Biochemist: The target is large ribosomal subunit protein bL17 from Sulfurihydrogenibium sp.: MRHRVKTKSFHRKKEQREALFINLAKSLILNGKVETTLPKAKALRSFVEKLVTLAKEDTIHSKRLVAQRLKDQKVAKKLYTEIAPLFKERNGGYTRIYKLENRRIGDGGEKALIEFVEYPS

The starting binder is a nanobody: QLQLQESGPGLVKPSETLSLTCTVSGGSISDDNYAWGWIRQPPGKGLEWIGHIIVGYGPQYNPSLENRVTISVDTSKNQFSLKLSSVTAADTAVYYCARMNRFSMGPGGSFYRGQGTLVTVSS

Predicted structure:
């Protein structure tokens, strides 16, 4: 009961959190920006910037890995065909995070905007 | 027509705070398609990015200056400002306020700037 029940429930919650995180990363790629909490924005920066570095290699292998990480071939294609080429001359620093200037009363944590520093018009 | 006008003292004593204001007309600083920032050009040198702000979000600063710089907004006056503390002669420059395209701030990015104002740091 204890270990088996908690293990199964933990795996479902973990899968849900990972799916929500991946959807947030896809939203950043599709829209160029996304608002979220500061901890999630920092996690997205690490995740997405690694994908941009990988996509810049422009190989069959790198494209496959990008699609596997995003679990979405269309979003991966946008990243390696439209976004990564904008960073050809840059090594790292592909996104930036702005903190919400004022915390609202009653909010549980800091809000933030994460966006690409270059993005297709 | 968008216009940006810098204002503030042209002479600042060492160790004091440089304070400038940019008044925006022909557009709104609350337009979050843009960032509002400060750049400077020391005599005989290139442009140096100081920082920028988007209304509703916190500022971004040049890391070499971040411990001395504050950028703030006053939306009721359609103005944004720069404070640079503990100035030295090295801070003598022409200071420009600028509107920057939020998704085009890297190399080759364009911005709209004011005429600039010379600030001299001297006893």
């Amino acid at each position: 009961m204890r270990h088996r029940v908690k293990t199964k429930s933990f795996h479902r919650k973990k899968e849900q959190r990972e799916a929500l995180f991946i959807n947030l990363a896809k939203s950043l790629i599709l829209n160029g920006k996304v608002e979220t909490t500061l901890p999630k924005a920092k996690a997205l920066r690490s995740f997405v910037e690694k994908l941009v570095t990988l996509a810049k290699e422009d190989t069959i292998h790198s494209k496959r890995l990008v699609a596997q990480r995003l679990k979405d071939q269309k979003v991966a294609k946008k990243l390696y065909t439209e976004i990564a080429p904008l960073f050809k001359e840059r090594n790292g620093g592909y996104t930036r995070i702005y903190k919400l200037e004022n915390r609202r009363i009653g909010d549980g944590g800091e809000k933030a905007l994460i966006e690409f520093v270059e993005y297709p018009s | 027509q968008l216009q940006l006008q810098e204002s503030g003292p042209g002479l600042v004593k060492p160790s004091e705070t440089l304070s400038l204001t940019c008044t925006v007309s022909g557009g709104s600083i609350s337009d979050d398609n843009y960032a509002w920032g400060w750049i400077r050009q020391p005599p005989g040198k290139g442009l140096e990015w100081i920082g920028h702000i988007i209304v509703g979000y916190g500022p971004q600063y040049n890391p070499s200056l971040e411990n001395r710089v504050t950028i703030s907004v006053d939306t009721s006056k359609n103005q944004f400002s720069l404070k640079l503390s503990s100035v030295t002669a090295a801070d003598t420059a022409v200071y420009y306020c600028a509107r920057m395209n939020r998704f085009s701030m890297g190399p080759g990015g364009s911005f709209y700037r004011g005429q600039g104002t010379l600030v001299t740091v001297s006893s």

How does it sit?

Structural biologist: Structures and outcomes here are computed, not measured, with each effect resting on a structure prediction model's interface score. Numbering runs sequentially along each chain, not by an antibody scheme. The binder's CDR2 loop lies along target residues Ile97 to Glu101. CDR3 meets target Glu115 to Tyr119, with binder Arg102 forming a salt bridge to that Glu115.

Biochemist: What does Tyr57Phe do in CDR2?

Structural biologist: Tyr57 hydrogen-bonds to target Glu35 and rests against target Tyr98, Leu100 and Leu113. Predicted affinity falls, and no reliable pose emerges. Only the hydroxyl is removed, so its hydrogen bond probably matters.

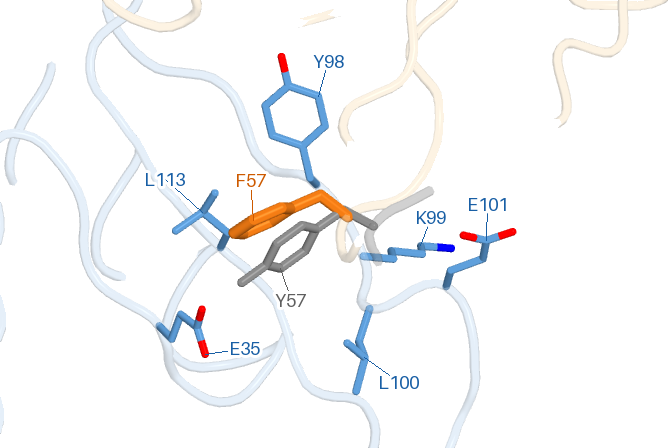
Tyr57Phe overlaid on the starting pose, old side chain gray and new orange, with target residues including Glu35 and Tyr98 blue. In every panel, a dashed line is a polar contact in that particular model; some don't hold up in repeat predictions, and the text doesn't count them.

Biochemist: And Tyr57Trp with Gly106Glu?

Structural biologist: Besides that tyrosine, this changes CDR3's Gly106, whose backbone hydrogen-bonds to target Glu118. The pair ranks lower, with its placement uncertain. Tryptophan may fit poorly, or the glutamates may repel each other.

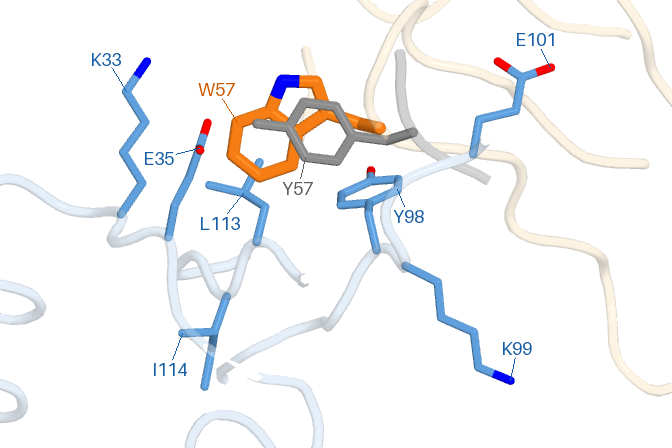
Tyr57Trp overlaid on the starting pose near target Glu35 and Tyr98.

Biochemist: What about Phe103His in CDR3?

Structural biologist: Phe103 lies against target Lys33, Glu115 and Tyr119, pairing backbones with the last. Histidine is predicted to weaken binding. There is no dependable pose, but a smaller, more polar ring may pack less well.

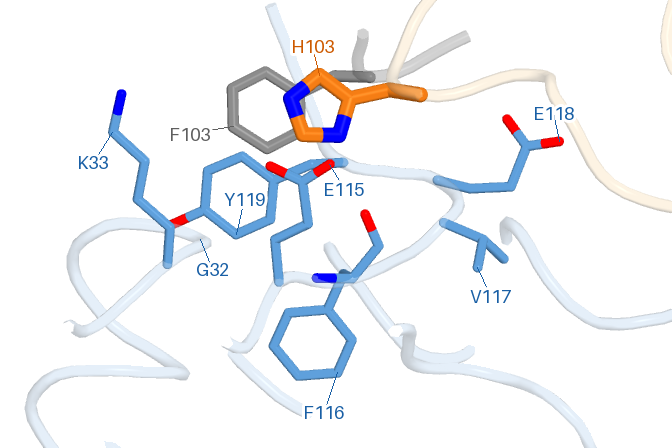
Phe103His beside target Lys33, Glu115 and Tyr119.

Biochemist: How does His52Gln with Pro107Leu fare?

Structural biologist: In CDR2, His52 contacts and hydrogen-bonds to target Tyr98; in CDR3, Pro107 grazes target Arg90 and Glu118. The variant is inferior by the score and cannot be placed reliably. Losing either histidine's ring or proline's rigidity could be responsible.

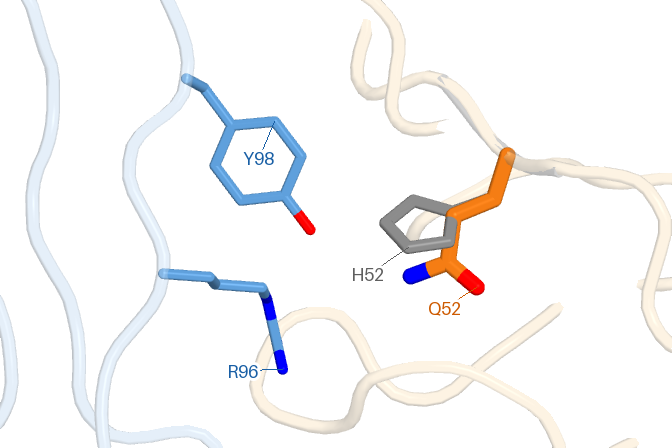
His52Gln overlaid on the starting pose near target Arg96 and Tyr98.

Biochemist: And Ser104Met?

Structural biologist: This CDR3 serine only brushes target Val117 and Glu118. Predicted affinity is lower with methionine. The pose is uncertain, and those faint contacts do not explain the result.

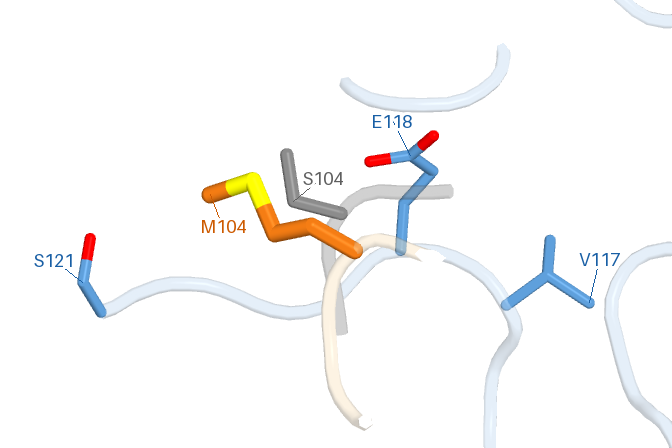
Ser104Met overlaid on the starting pose near target Val117 and Glu118.

Biochemist: What happens with Gly56Trp and Gly58Val together?

Structural biologist: These CDR2 glycines form backbone hydrogen bonds with target Glu101 and Lys99, respectively. Predicted affinity falls, leaving no trustworthy pose. Either side chain might disturb the loop shape that allows this pairing.

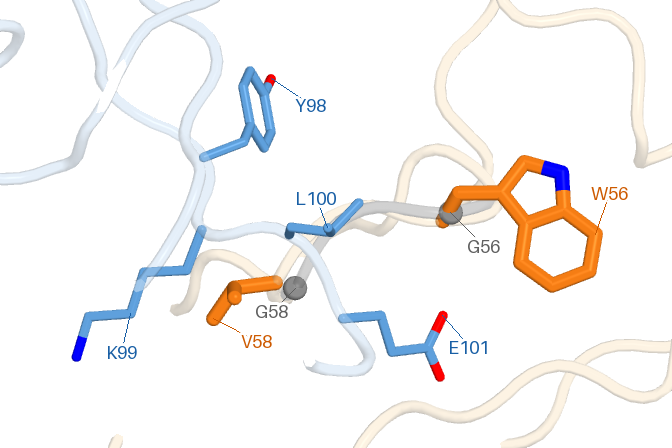
Gly56Trp and Gly58Val overlaid on the starting pose near target Lys99 and Glu101.

Biochemist: And Phe103Trp with Gly106Arg?

Structural biologist: These replace the ring against target Tyr119 and the glycine bonded to target Glu118. The design ranks lower, and its contacts are unresolved. Extra bulk at either site may be hard to accommodate.

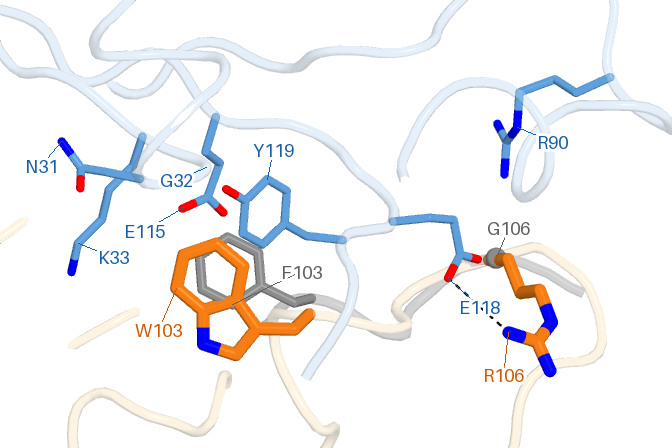
Phe103Trp and Gly106Arg with target Lys33, Glu118 and Tyr119.

Biochemist: What does Gly58Ser do?

Structural biologist: It replaces the glycine paired with target Lys99, and is predicted to weaken binding. No clear pose results. Perhaps serine costs backbone freedom while offering little packing in return.

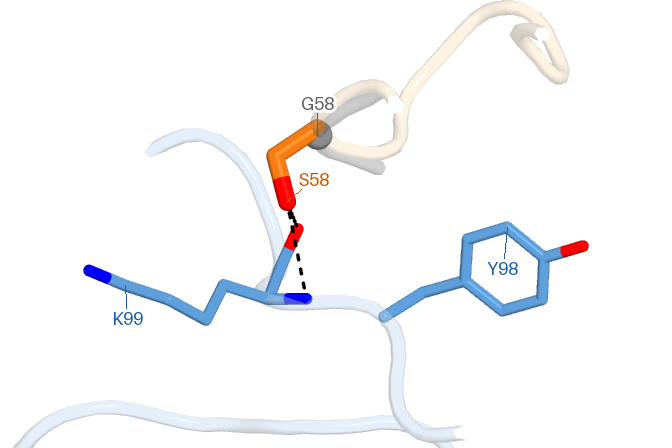
Gly58Ser beside target Tyr98 and Lys99.

Biochemist: And Gly56Trp alone?

Structural biologist: Here only the glycine paired with target Glu101 changes. Predicted affinity is lower, with placement again doubtful, so the starting design remains the current lead. This position may need glycine's small size or flexibility, and the earlier double substitution cannot be blamed specifically on valine.

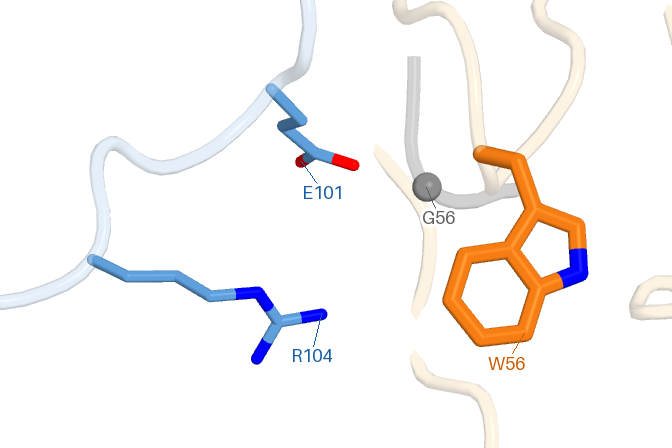
Gly56Trp overlaid on the starting pose near target Glu101 and Arg104.

Biochemist: What about Gly58Phe?

Structural biologist: Gly58 offers just its backbone bond to target Lys99. Predicted affinity rises, and this becomes the current lead. Phe58 keeps the bond and adds packing against target Lys99, Leu100 and Glu101, although binder Arg102 loses its packing against target Glu115. Even charged residues have nonpolar stems, and covering them probably repays the loss of glycine as serine could not.

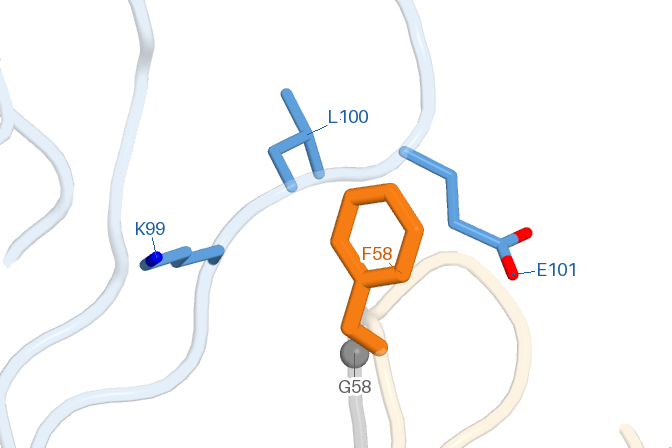
Gly58Phe beside target Lys99, Leu100 and Glu101.

Biochemist: On that background, what does Phe103Leu do?

Structural biologist: In the current lead, Phe103 touches target Gly32, Lys33, Glu115 and Tyr119. Predicted affinity falls sharply, without a reliable pose. Hydrophobicity alone seems insufficient; the flat ring's shape probably matters.

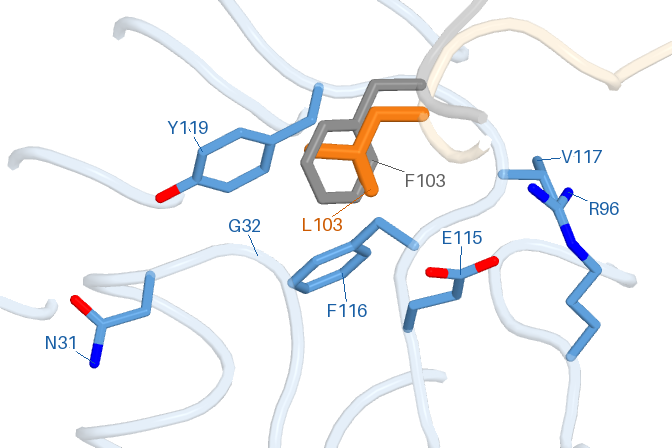
Phe103Leu near target Gly32, Glu115 and Tyr119.

Biochemist: And Phe58Asp?

Structural biologist: Phe58 covers target Lys99 through Glu101. Aspartate ranks far lower, and the binder's placement becomes uncertain. It likely sacrifices nonpolar contact while bringing negative charge near target Glu101.

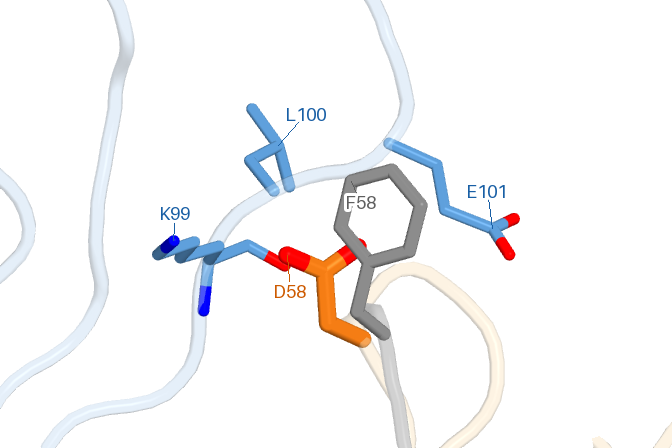
Phe58Asp overlaid on the earlier pose near target Lys99, Leu100 and Glu101.

Biochemist: How about Gln60Tyr with Ser110Pro?

Structural biologist: CDR2's Gln60 hydrogen-bonds to the backbone of target Ile97 and leans on target Tyr98; Ser110 has no consistent target contact. The pair is superior by the score, and both join the current lead.

Tyr60 gives up the hydrogen bond but lies against target Arg96 and Tyr98, while Pro110 also lacks steady contact. Binder His52 gains packing against target Arg96, binder Arg102 loses its backbone bond to that residue, and binder Ser104 pairs backbones with target Val117. Broader aromatic packing may help, or proline may stiffen the end of CDR3; this trial cannot separate them.

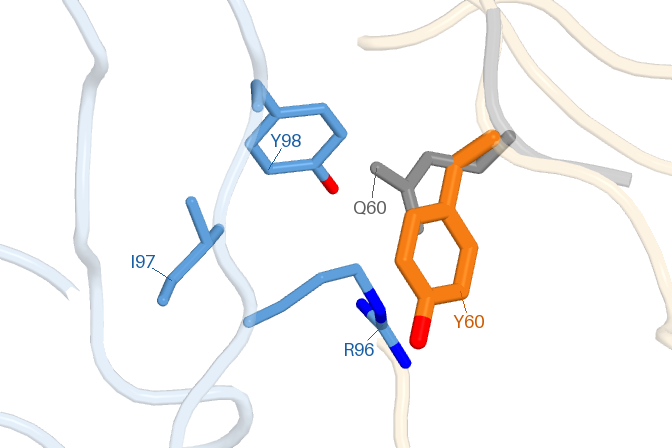
Gln60Tyr beside target Arg96, Ile97 and Tyr98.

Biochemist: What do Phe103His and Gly106Arg do together?

Structural biologist: Phe103 still has its ring contacts and backbone pairing with target Tyr119, and Gly106 its bond to target Glu118. Predicted affinity is lower. His103 hydrogen-bonds to the backbone of target Phe116 but loses that pairing and its contact with target Lys33. Arg106 merely skims target Glu118.

Elsewhere, binder Arg102 regains packing against target Glu115, but binder His52 loses contact with target Arg96, and binder Met105 loses a backbone bond to target Val117. Disrupted backbone pairing is a plausible cause.

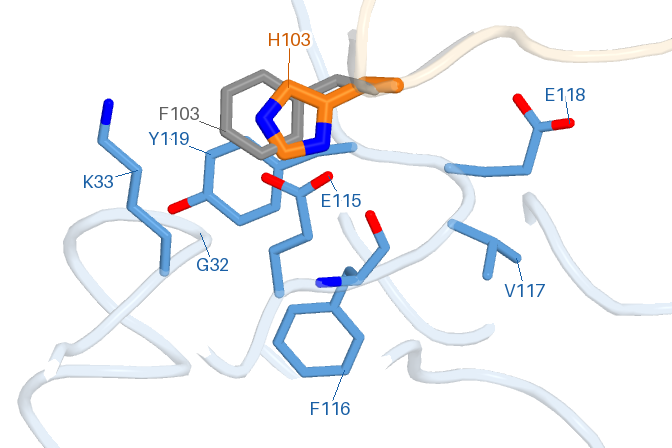
Phe103His with target Lys33, Phe116 and Tyr119.

Biochemist: And Phe58Leu with Ser104Arg?

Structural biologist: Phe58 spans target Lys99 to Glu101, and Ser104 pairs with target Val117. Together the substitutions are predicted to strengthen binding, and both are carried forward. Each keeps its backbone bond. Leu58 touches target Lys99 and Glu101 but not Leu100, and binder Tyr57 gains packing against target Glu35. Leucine may let its neighbour settle, or arginine may complement nearby target Glu118, though no salt bridge appears. Neither can be credited alone.

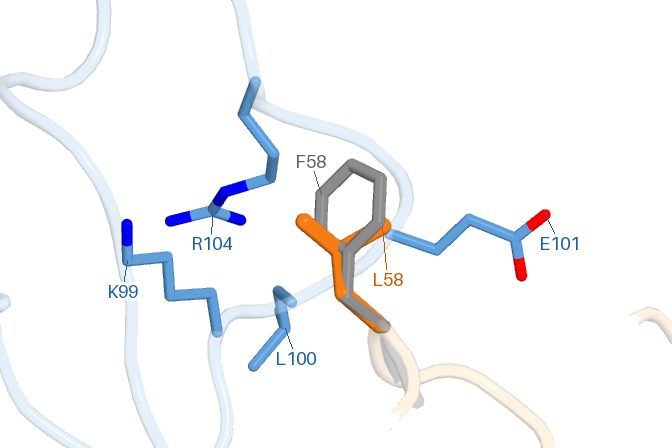
Phe58Leu beside target Lys99, Leu100 and Glu101.

Biochemist: What about Tyr57Ile with Pro107Glu?

Structural biologist: Tyr57 now hydrogen-bonds to target Glu35 and nestles among that residue, Tyr98, Lys99, Leu100 and Leu113. Pro107 rests on target Arg90. Predicted affinity falls steeply. Ile57 retains only target Tyr98 and Leu100, and Glu107 hardly reaches target Arg90 despite their opposite charges.

Binder Arg102 and Met105 gain packing against target Glu115 and Arg96, respectively, but binder Phe103 loses target Gly32, and binder Arg104 its bond to target Val117. Losing tyrosine's reach and hydroxyl probably contributes, though removing proline may also unsettle CDR3.

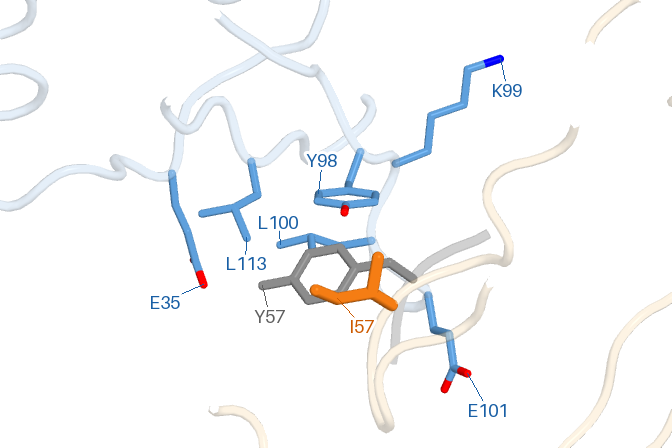
Tyr57Ile near target Glu35, Tyr98, Leu100 and Leu113.

Biochemist: Which design ranks highest overall?

Structural biologist: The one carrying Gly58Leu, Gln60Tyr, Ser104Arg and Ser110Pro: QLQLQESGPGLVKPSETLSLTCTVSGGSISDDNYAWGWIRQPPGKGLEWIGHIIVGYLPYYNPSLENRVTISVDTSKNQFSLKLSSVTAADTAVYYCARMNRFRMGPGGPFYRGQGTLVTVSS

It ranks far higher than the start, and its predicted interface is moderately confident.

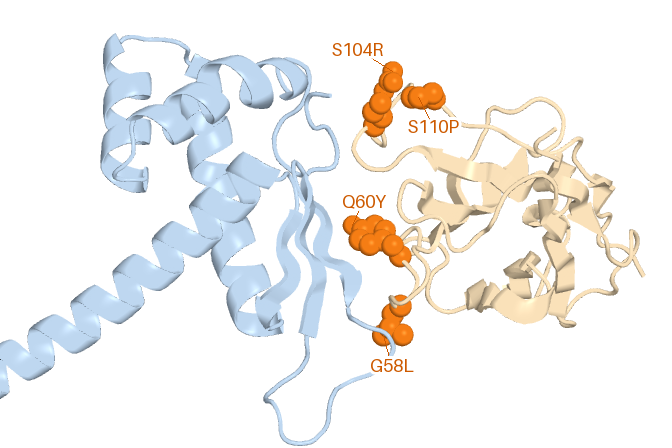
The final complex, target pale blue and binder pale orange, with side chains that differ from the start as orange spheres.

Biochemist: So what does this target want from a binder?

Structural biologist: The predictions favor backbone pairing by both loops, reinforced by well-fitted side chains. In CDR2, that means glycine at 56, tyrosine at 57 to reach target Glu35, and a sizeable nonpolar residue, leucine or phenylalanine, at 58. Binder His52 and Tyr60 cover target Arg96 and Tyr98.

In CDR3, they favor phenylalanine at 103 and intact backbone bonds to target Val117 through Tyr119. Binder Arg102 supplies a salt bridge whose value is untested, and Tyr60, Arg104 and Pro110 are supported only as members of pairs, as is Leu58.

The predictions argue against tryptophan at 56, removing the hydroxyl at 57, serine or aspartate at 58, and histidine or leucine at 103. Charged residues at 106 or 107 also accompany lower predicted affinity, though always alongside another substitution.